A nanobody against a nuclear transport factor 2 family protein

A phenylalanine stands out from an alanine-rich helix near the C-terminus of the target, a nuclear transport factor 2 family protein from Actinomycetota (the sequence may be one domain of it). That helix formed part of the site for a 121-residue nanobody. All structures and binding outcomes here were computed, and none was measured.

Target sequence: MTVESTALQDQLDIMRLHHRYAWCLDHRDWSGLAGCFVDDAVVDYGTLGGDLVGAATVADFCRSVLEGLDASQHLIGNTMADVDGDEATATCYFQAQHVFVSDNGANTYLVAGTYTDQLRRVSDGWRIVRRTLTPMWRDGNAGVFAEAAARLAART

Starting nanobody: QVQLVETGGGLVQPGGSLRLSCAASGFTFKNVNFGWARQVPGKGLEWVSYIFRKELTDYQDSVKGRFTISRDNAKSTVYLQMNSLKPEDTAVYYCATFGALSSSGKILASWGQGTQVTVSS

Co-folded model of the target and the binder:
């Protein structure tokens, strides 16, 4: 494997890490989500929550926000990564739709912004060490999060 | 032990004002999102306003421009300033948390006991 081939593989692997993160969130794969991070990762999700310390804490937080929703969809694009050995920095855009359906119909809330990542190569790929969410715009009714949390709490 | 205690309700004439307070304890207040919900007699619970930990706010359309939610992290208190009150605003008002974790990492969804607001001539 040449130096150029390794560099291209790193770019693809980091992009796949971003896509795996979104897939885990939207399919409620909380252990898979935790696996996107190093064990002691630090995450700031902006307005919704942070600073979260630890992959398990990140997964528990995301579950608390998302599990009560009827649907979510995180679309990630525009990944740019700068790799330096076993460390990297990356940025991407996201758009995340959230849906809550009640007797009064469906409410949605779209959040759009960027993730800024510090990454580390581990034995079987890349992991997030630090993530900061920066919001750019939003649309809809953020009350879906409160209704989802109430639904989840009611399941006891 | 998570506690939310609402105060500030009462009887007021149409066009009047009230300020509700929600005193919170048992968790790291600054990291938690809050909302006010109300229960109108004979109807379900509806969200009125919410405030996120970084002070992003939003309001139900029927209260926009009349109600203002705020928080004081130093006092661990959330407020709802209600101006230009209407008879339709008559309800029991509840403070609630959402998207929060306890110090042990468990999901928090907590409600206060509520405070009655009555708007009547």
């Amino acid at each position: 494997m040449t130096v150029e081939s390794t560099a291209l593989q790193d770019q693809l692997d980091i992009m796949r890490l971003h896509h795996r993160y979104a897939w885990c969130l939207d399919h409620r794969d909380w252990s898979g989500l935790a696996g996107c991070f190093v064990d002691d990762a630090v995450v700031d999700y902006g307005t919704l929550g942070g600073d979260l310390v630890g992959a398990a804490t990140v997964a528990d937080f995301c579950r608390s926000v998302l599990e009560g929703l009827d649907a979510s969809q995180h679309l990630i694009g525009n990944t740019m990564a700068d790799v330096d050995g076993d460390e990297a920095t990356a940025t991407c855009y996201f758009q995340a739709q959230h849906v809550f359906v009640s007797d009064n119909g469906a409410n949605t809330y779209l959040v759009a912004g960027t993730y800024t990542d510090q990454l580390r190569r581990v034995s079987d790929g890349w992991r997030i060490v630090r993530r900061t969410l920066t919001p750019m715009w939003r649309d809809g009714n953020a009350g879906v999060f409160a209704e989802a949390a109430a639904r989840l709490a009611a399941r006891t | 032990q998570v506690q939310l205690v609402e105060t500030g309700g009462g009887l007021v004439q149409p066009g009047g004002s009230l300020r509700l307070s929600c005193a919170a304890s048992g968790f790291t207040f600054k990291n938690v999102n809050f909302g006010w919900a109300r229960q109108v007699p004979g109807k379900g619970l509806e969200w009125v306003s919410y405030i996120f930990r970084k002070e992003l706010t939003d309001y139900q359309d029927s209260v926009k421009g009349r109600f203002t939610i705020s928080r004081d992290n130093a006092k661990s208190t959330v407020y709802l300033q209600m101006n230009s009150l209407k008879p339709e605003d008559t309800a029991v008002y509840y403070c609630a948390t959402f998207g929060a974790l306890s110090s042990s990492g468990k999901i928090l969804a907590s409600w206060g006991q509520g405070t009655q607001v009555t708007v009547s001539s």

Numbering is sequential along each chain and follows no antibody scheme. Each change was made to the working design, the best one so far, and compared with it.

Trial 1. K54→G, in CDR2, improved predicted binding. The lysine had formed a salt bridge with target D44 and rested against G46 and T47. Glycine gave up those side-chain contacts, but the backbones of binder residues 54, 55 and 56 now hydrogen-bonded to the backbone of target T47, and binder R53 bonded to the backbone of target G49. Binder N33 lost its hydrogen bond to target L48. Glycine's small size and flexibility probably let CDR2 lie close along the target loop, which seemed to outweigh the lost charge pair. G54 was carried forward.

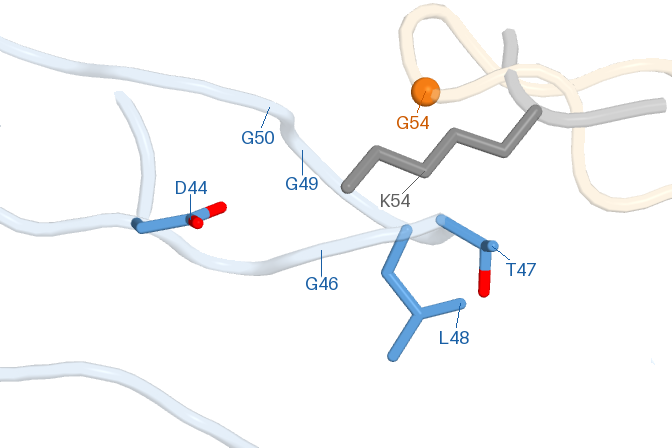
K54→G near target D44 and residues G46 to G50, with the old side chain gray, the new one orange and the target's residues blue. Here and below, any dashes link polar atoms that lie close in one sampled model; the text goes by what most predictions agree on, which may be fewer bonds.

Trial 2. G54→N, at the same CDR2 position, scored below the working design. Asparagine touched target T47, as did binder F52, but the backbone hydrogen bonds from binder residues 54 to 56 to T47 disappeared, along with the bond from binder R53 to target G49. Even a modest side chain appeared to interfere with the close approach of the two main chains. Glycine stayed.

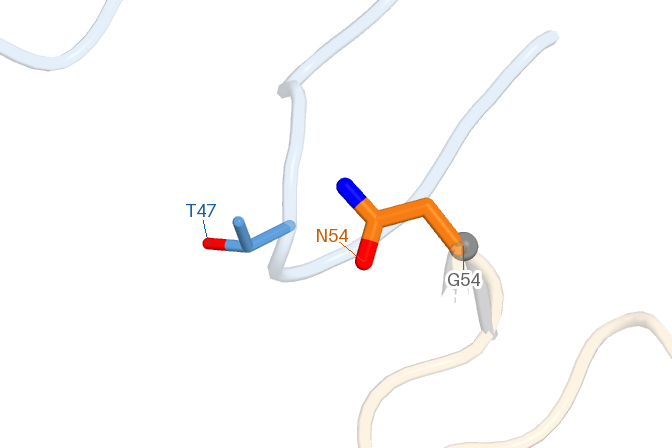
G54→N beside target T47, with the old binder laid onto the new pose.

Trial 3. Y50→K, in CDR2, sharply reduced predicted binding. The tyrosine had lain against target A142 and G143. With lysine, the complex could not be modelled with confidence, so no new contacts could be described. A long, positively charged side chain may be hard to accommodate against these small, uncharged residues, though that remained a guess. The change was dropped.

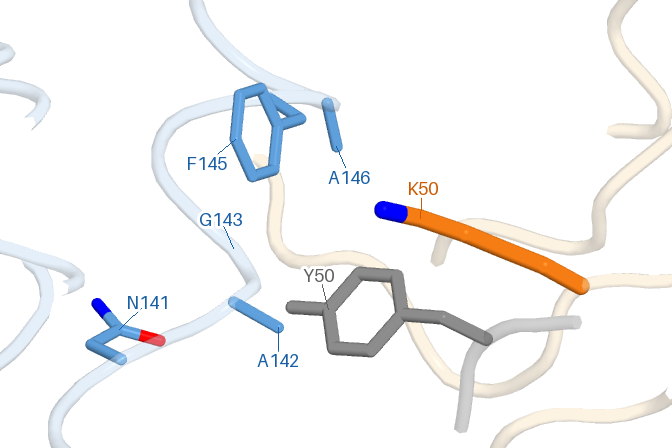
Y50→K with target N141, A142, G143, F145 and A146.

Trial 4. A100→Y, in CDR3, scored far above the working design. Alanine had only grazed target S64. Tyrosine reached along that helix, lay against D60 and S64, and hydrogen-bonded to D60, while binder L101 gave up its contacts with the same two residues. Binder F52 also gained contact with target Y109, and binder F98 with target A149. A broad ring with a polar tip plausibly suited this polar helix face, covering surface that alanine could not reach. Y100 joined the working design.

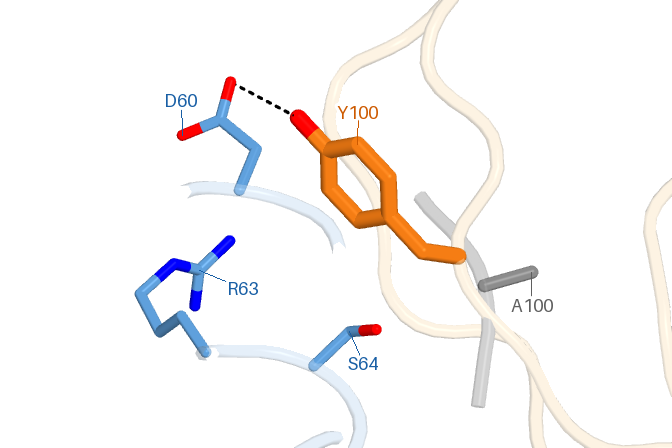
A100→Y with target D60, R63 and S64.

Trial 5. S102→V, in CDR3, left predicted binding essentially unchanged. Serine had made no consistent contact with the target, whereas valine touched target T57. Binder Y100 also picked up target F61, and binder Y50 touched target G143. The added contacts brought no clear benefit, perhaps because position 102 lay at the rim of the interface. Serine was retained.

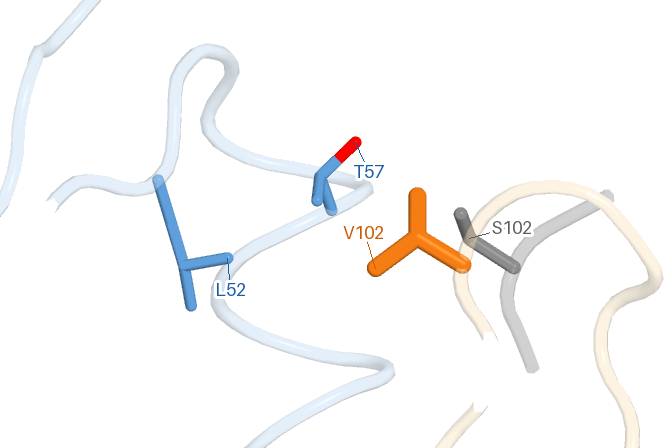
S102→V near target L52 and T57.

Trial 6. With D58→Y, in CDR2, predicted binding was greatly reduced. The aspartate had formed a salt bridge with target R138 and both touched and hydrogen-bonded to target Y109. Tyrosine did neither and lay against target A142 and G143 instead. The surrounding contacts shifted too: framework W47 lost its hydrogen bond to target E147, and binder F52 left target Y109. Gains elsewhere, including binder R53 against target F61, did not compensate. The short carboxylate probably anchored this side of CDR2 in a way a bulky neutral ring could not. D58 stayed.

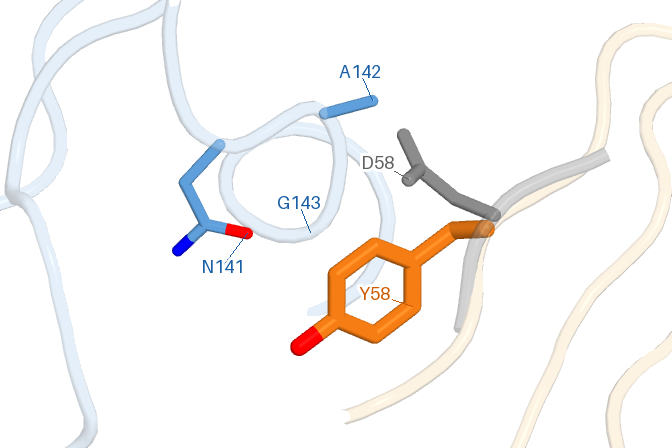
D58→Y with target N141, A142 and G143, the old binder laid onto the new pose.

Trial 7. L56→N, also in CDR2, scored far below the working design. Leucine had nestled against target T47, L48 and R138 while its backbone hydrogen-bonded to that of T47. Asparagine kept only a contact with T47 and lost the backbone bond. The two side chains are similar in size, so the likely difference was polarity: leucine's shape and hydrocarbon surface suit a neighbouring leucine and the aliphatic stem of an arginine, where an amide fits poorly. Leucine was kept.

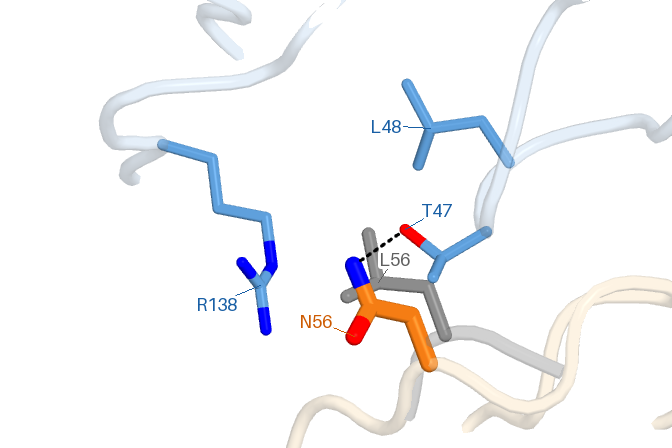
L56→N with target T47, L48 and R138.

Trial 8. L108→M, in CDR3, scored about level with the working design. Leucine had just brushed target A149, and methionine made no lasting contact. Nearby, binder G105 and I107 engaged target R63, and binder L101 touched target D60. Against that, binder Y100 lost its packing with target D60 and S64, and binder T57 lost a backbone hydrogen bond to target R138. These gains and losses may have cancelled. The change was not adopted.

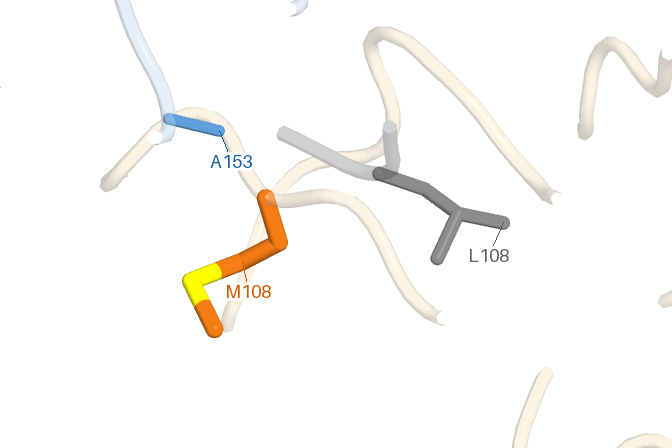
L108→M near target A153.

Trial 9. F98→W, in CDR3, scored above the working design. Tryptophan met the same target residues as phenylalanine had: F145, A146 and A149 on the alanine-rich helix. Binder Y50 gained hydrogen bonds to target N141 and the backbone of A142, plus contact with G143, while binder F52 lost touch with target Y109. Alanines leave room for a large flat ring, so the indole may have covered this nonpolar patch more fully. The adjustment around Y50 could also have contributed. W98 was carried forward.

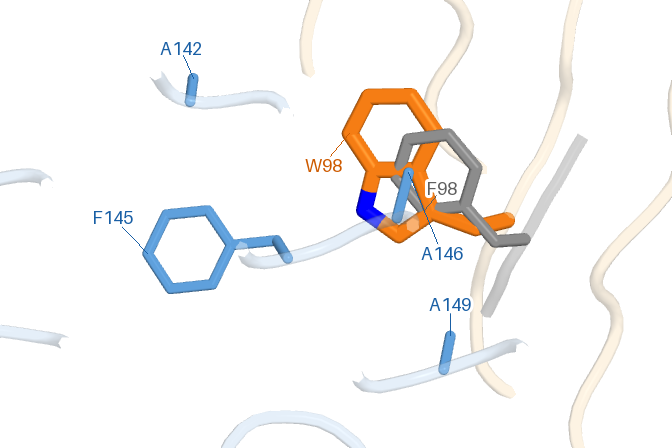
F98→W with target A142, F145, A146 and A149.

Trial 10. G54→H, back in CDR2, reduced predicted binding by a wide margin. Glycine had been in only light contact with the target stretch from G46 to G50. Histidine pressed against T47, G49 and G50, but binder E55 lost its backbone hydrogen bond to target T47 and binder F52 came away from target L48. A new bond from binder Y50 to the backbone of target G143 did not make up for this. As with lysine and asparagine, a side chain here seemed to hinder the backbone pairing. G54 remained.

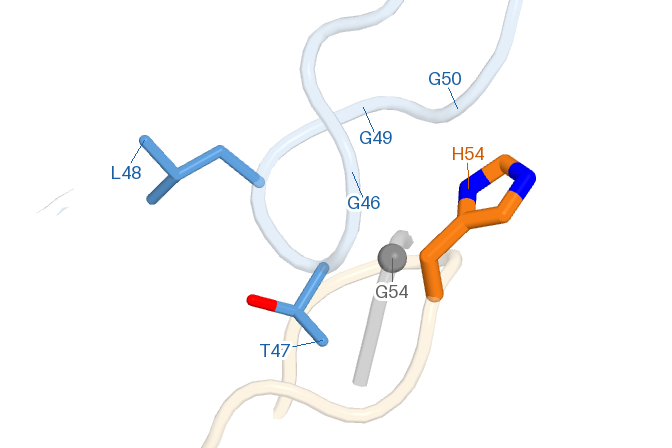
G54→H with target G46, T47, L48, G49 and G50.

Trial 11. E55→G, at the next CDR2 position, made no appreciable difference to predicted binding. Glutamate had engaged target T47 through a backbone-to-backbone hydrogen bond, and glycine kept that bond. The position evidently contributed through its main chain, with little need for the acidic side chain. The working design kept E55.

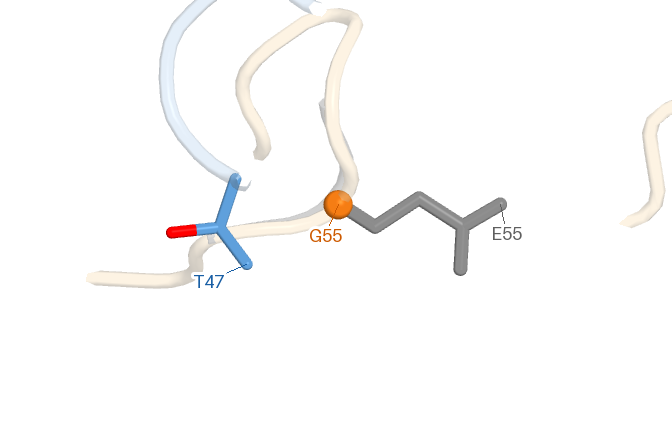
E55→G beside target T47.

Trial 12. S102→V, the CDR3 change now tested with W98 present, scored on a par with the working design. Valine again reached target T57, where serine had no stable partner, and binder D58 gained packing against target R138. The same result in two backgrounds suggested that a small nonpolar contact at T57 was worth little. S102 stayed.

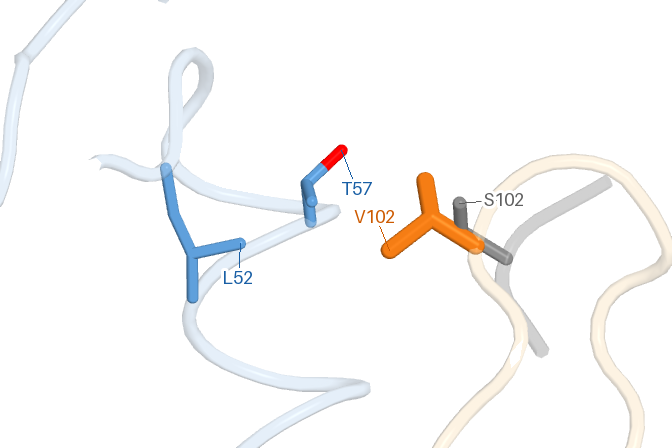
S102→V in the W98 design, near target L52 and T57.

Trial 13. After L108→I, in CDR3, predicted binding was about the same. Isoleucine skimmed target A149 much as leucine had, and the neighbouring binder I107 lost contact with target A153. Leucine, methionine and isoleucine had all fared alike, consistent with a side chain that hardly took part in the interface. The change was set aside.

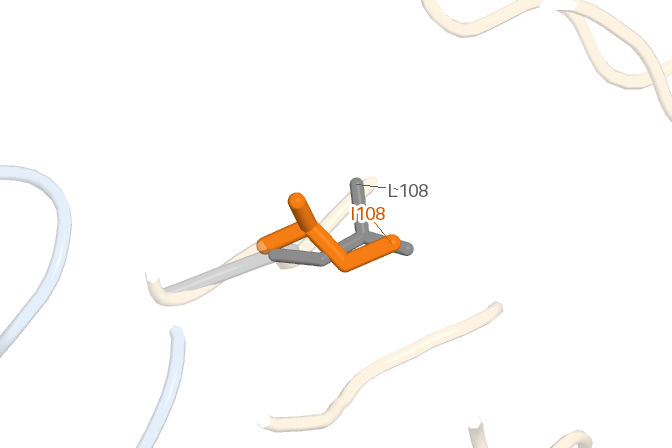
L108→I, with no target residue close enough to be drawn.

Trial 14. N31→D, in CDR1, left predicted binding effectively unchanged. Neither asparagine nor aspartate made a persistent contact with the target, so the added negative charge apparently had nothing close enough to attract or repel. N31 was retained.

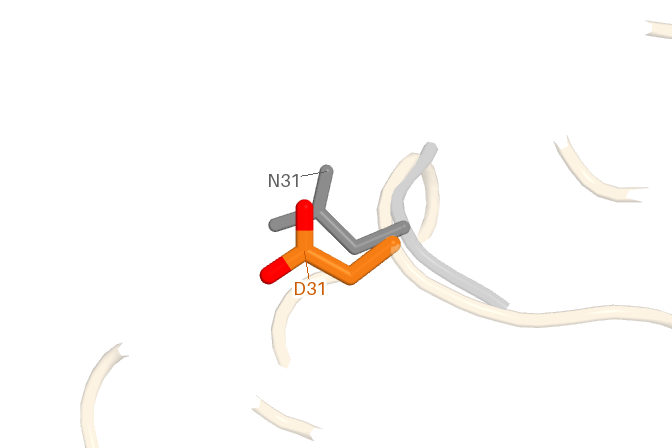
N31→D, with no target residue near enough to be shown.

Trial 15. Y50→N, in CDR2, scored about even with the working design. Tyrosine had hydrogen-bonded to target N141 and the backbone of A142 and lain against A142 and G143. Asparagine kept only the contact with A142, but framework W47 now touched target N141 and binder F52 regained target Y109. These neighbours may have made up the difference. The ring and its hydrogen bonds were thus dispensable here, which suggested that the earlier result with lysine owed more to its charge or length than to the loss of tyrosine. Y50 was kept.

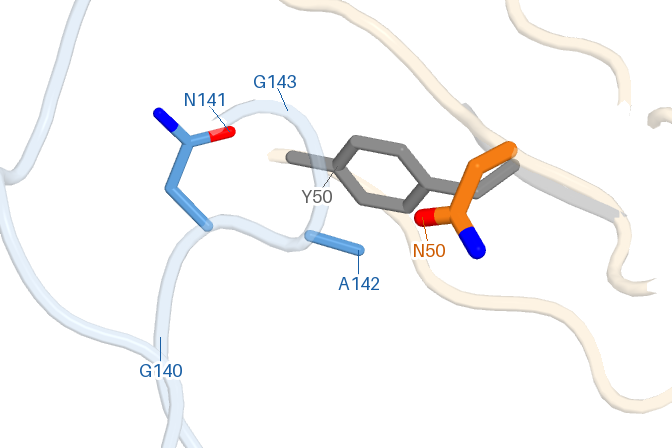
Y50→N with target G140, N141, A142 and G143.

Trial 16. L56→Y, in CDR2, reduced predicted binding. Tyrosine preserved leucine's backbone hydrogen bond to target T47 and its contacts with T47, L48 and R138, and it added a hydrogen bond to R138. The contacts alone did not explain the decline. Together with the asparagine result, it hinted that a compact, wholly nonpolar side chain fitted this spot best. Leucine stayed.

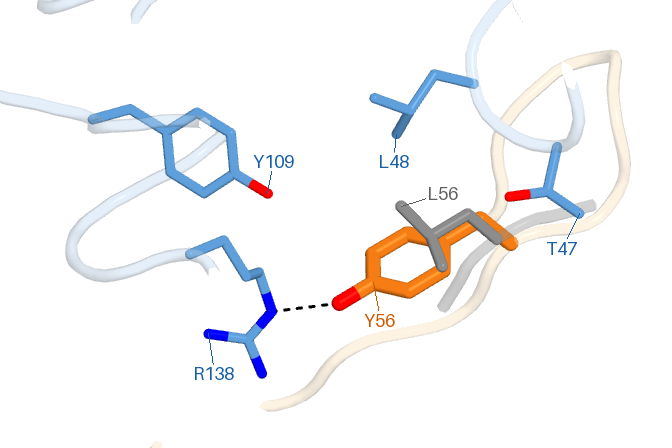
L56→Y with target T47, L48, Y109 and R138.

The best design overall was the one reached in trial 9, carrying K54→G, A100→Y and F98→W. It scored far above the starting nanobody, and its interface was predicted with confidence.

Final nanobody: QVQLVETGGGLVQPGGSLRLSCAASGFTFKNVNFGWARQVPGKGLEWVSYIFRGELTDYQDSVKGRFTISRDNAKSTVYLQMNSLKPEDTAVYYCATWGYLSSSGKILASWGQGTQVTVSS

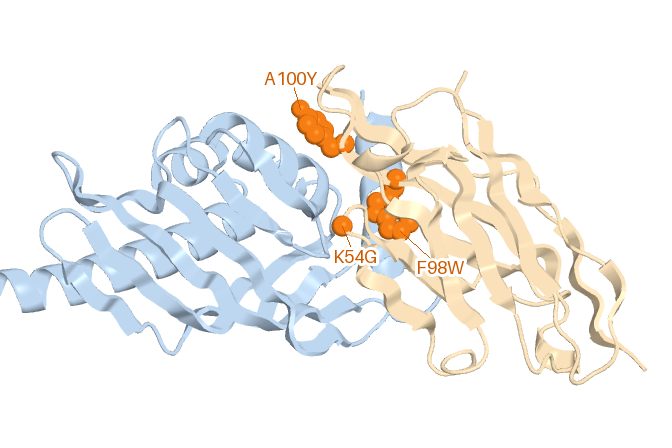
The whole final complex, with the target pale blue, the binder pale orange and the side chains that differ from the start as orange spheres.

Against this target, the predictions favored a CDR2 that lay main chain to main chain along the T47 loop. That called for glycine at binder position 54, with residues 55 and 56 supplying backbone hydrogen bonds. Beside it, they favored leucine at 56 against target T47, L48 and R138, and aspartate at 58 to pair with target R138 and Y109. In CDR3 they favored large aromatics on two target helices: tryptophan at 98 over F145, A146 and A149, and tyrosine at 100 against D60 and S64. Binder F52, R53, I107 and A109 and framework L45 and W47 also lined the final interface, but none was varied.

The substitutions to avoid, by these predictions, were lysine, asparagine or histidine at binder position 54, asparagine or tyrosine at 56, tyrosine in place of the acid at 58, and lysine at 50, where neutral tyrosine and asparagine both served. Positions 31, 55, 102 and 108 tolerated the changes tried but offered no gain. Extra contacts alone did not ensure better predicted binding, and the favored design combined an unobstructed backbone pairing and an intact salt bridge to target R138 with broad rings on the helices.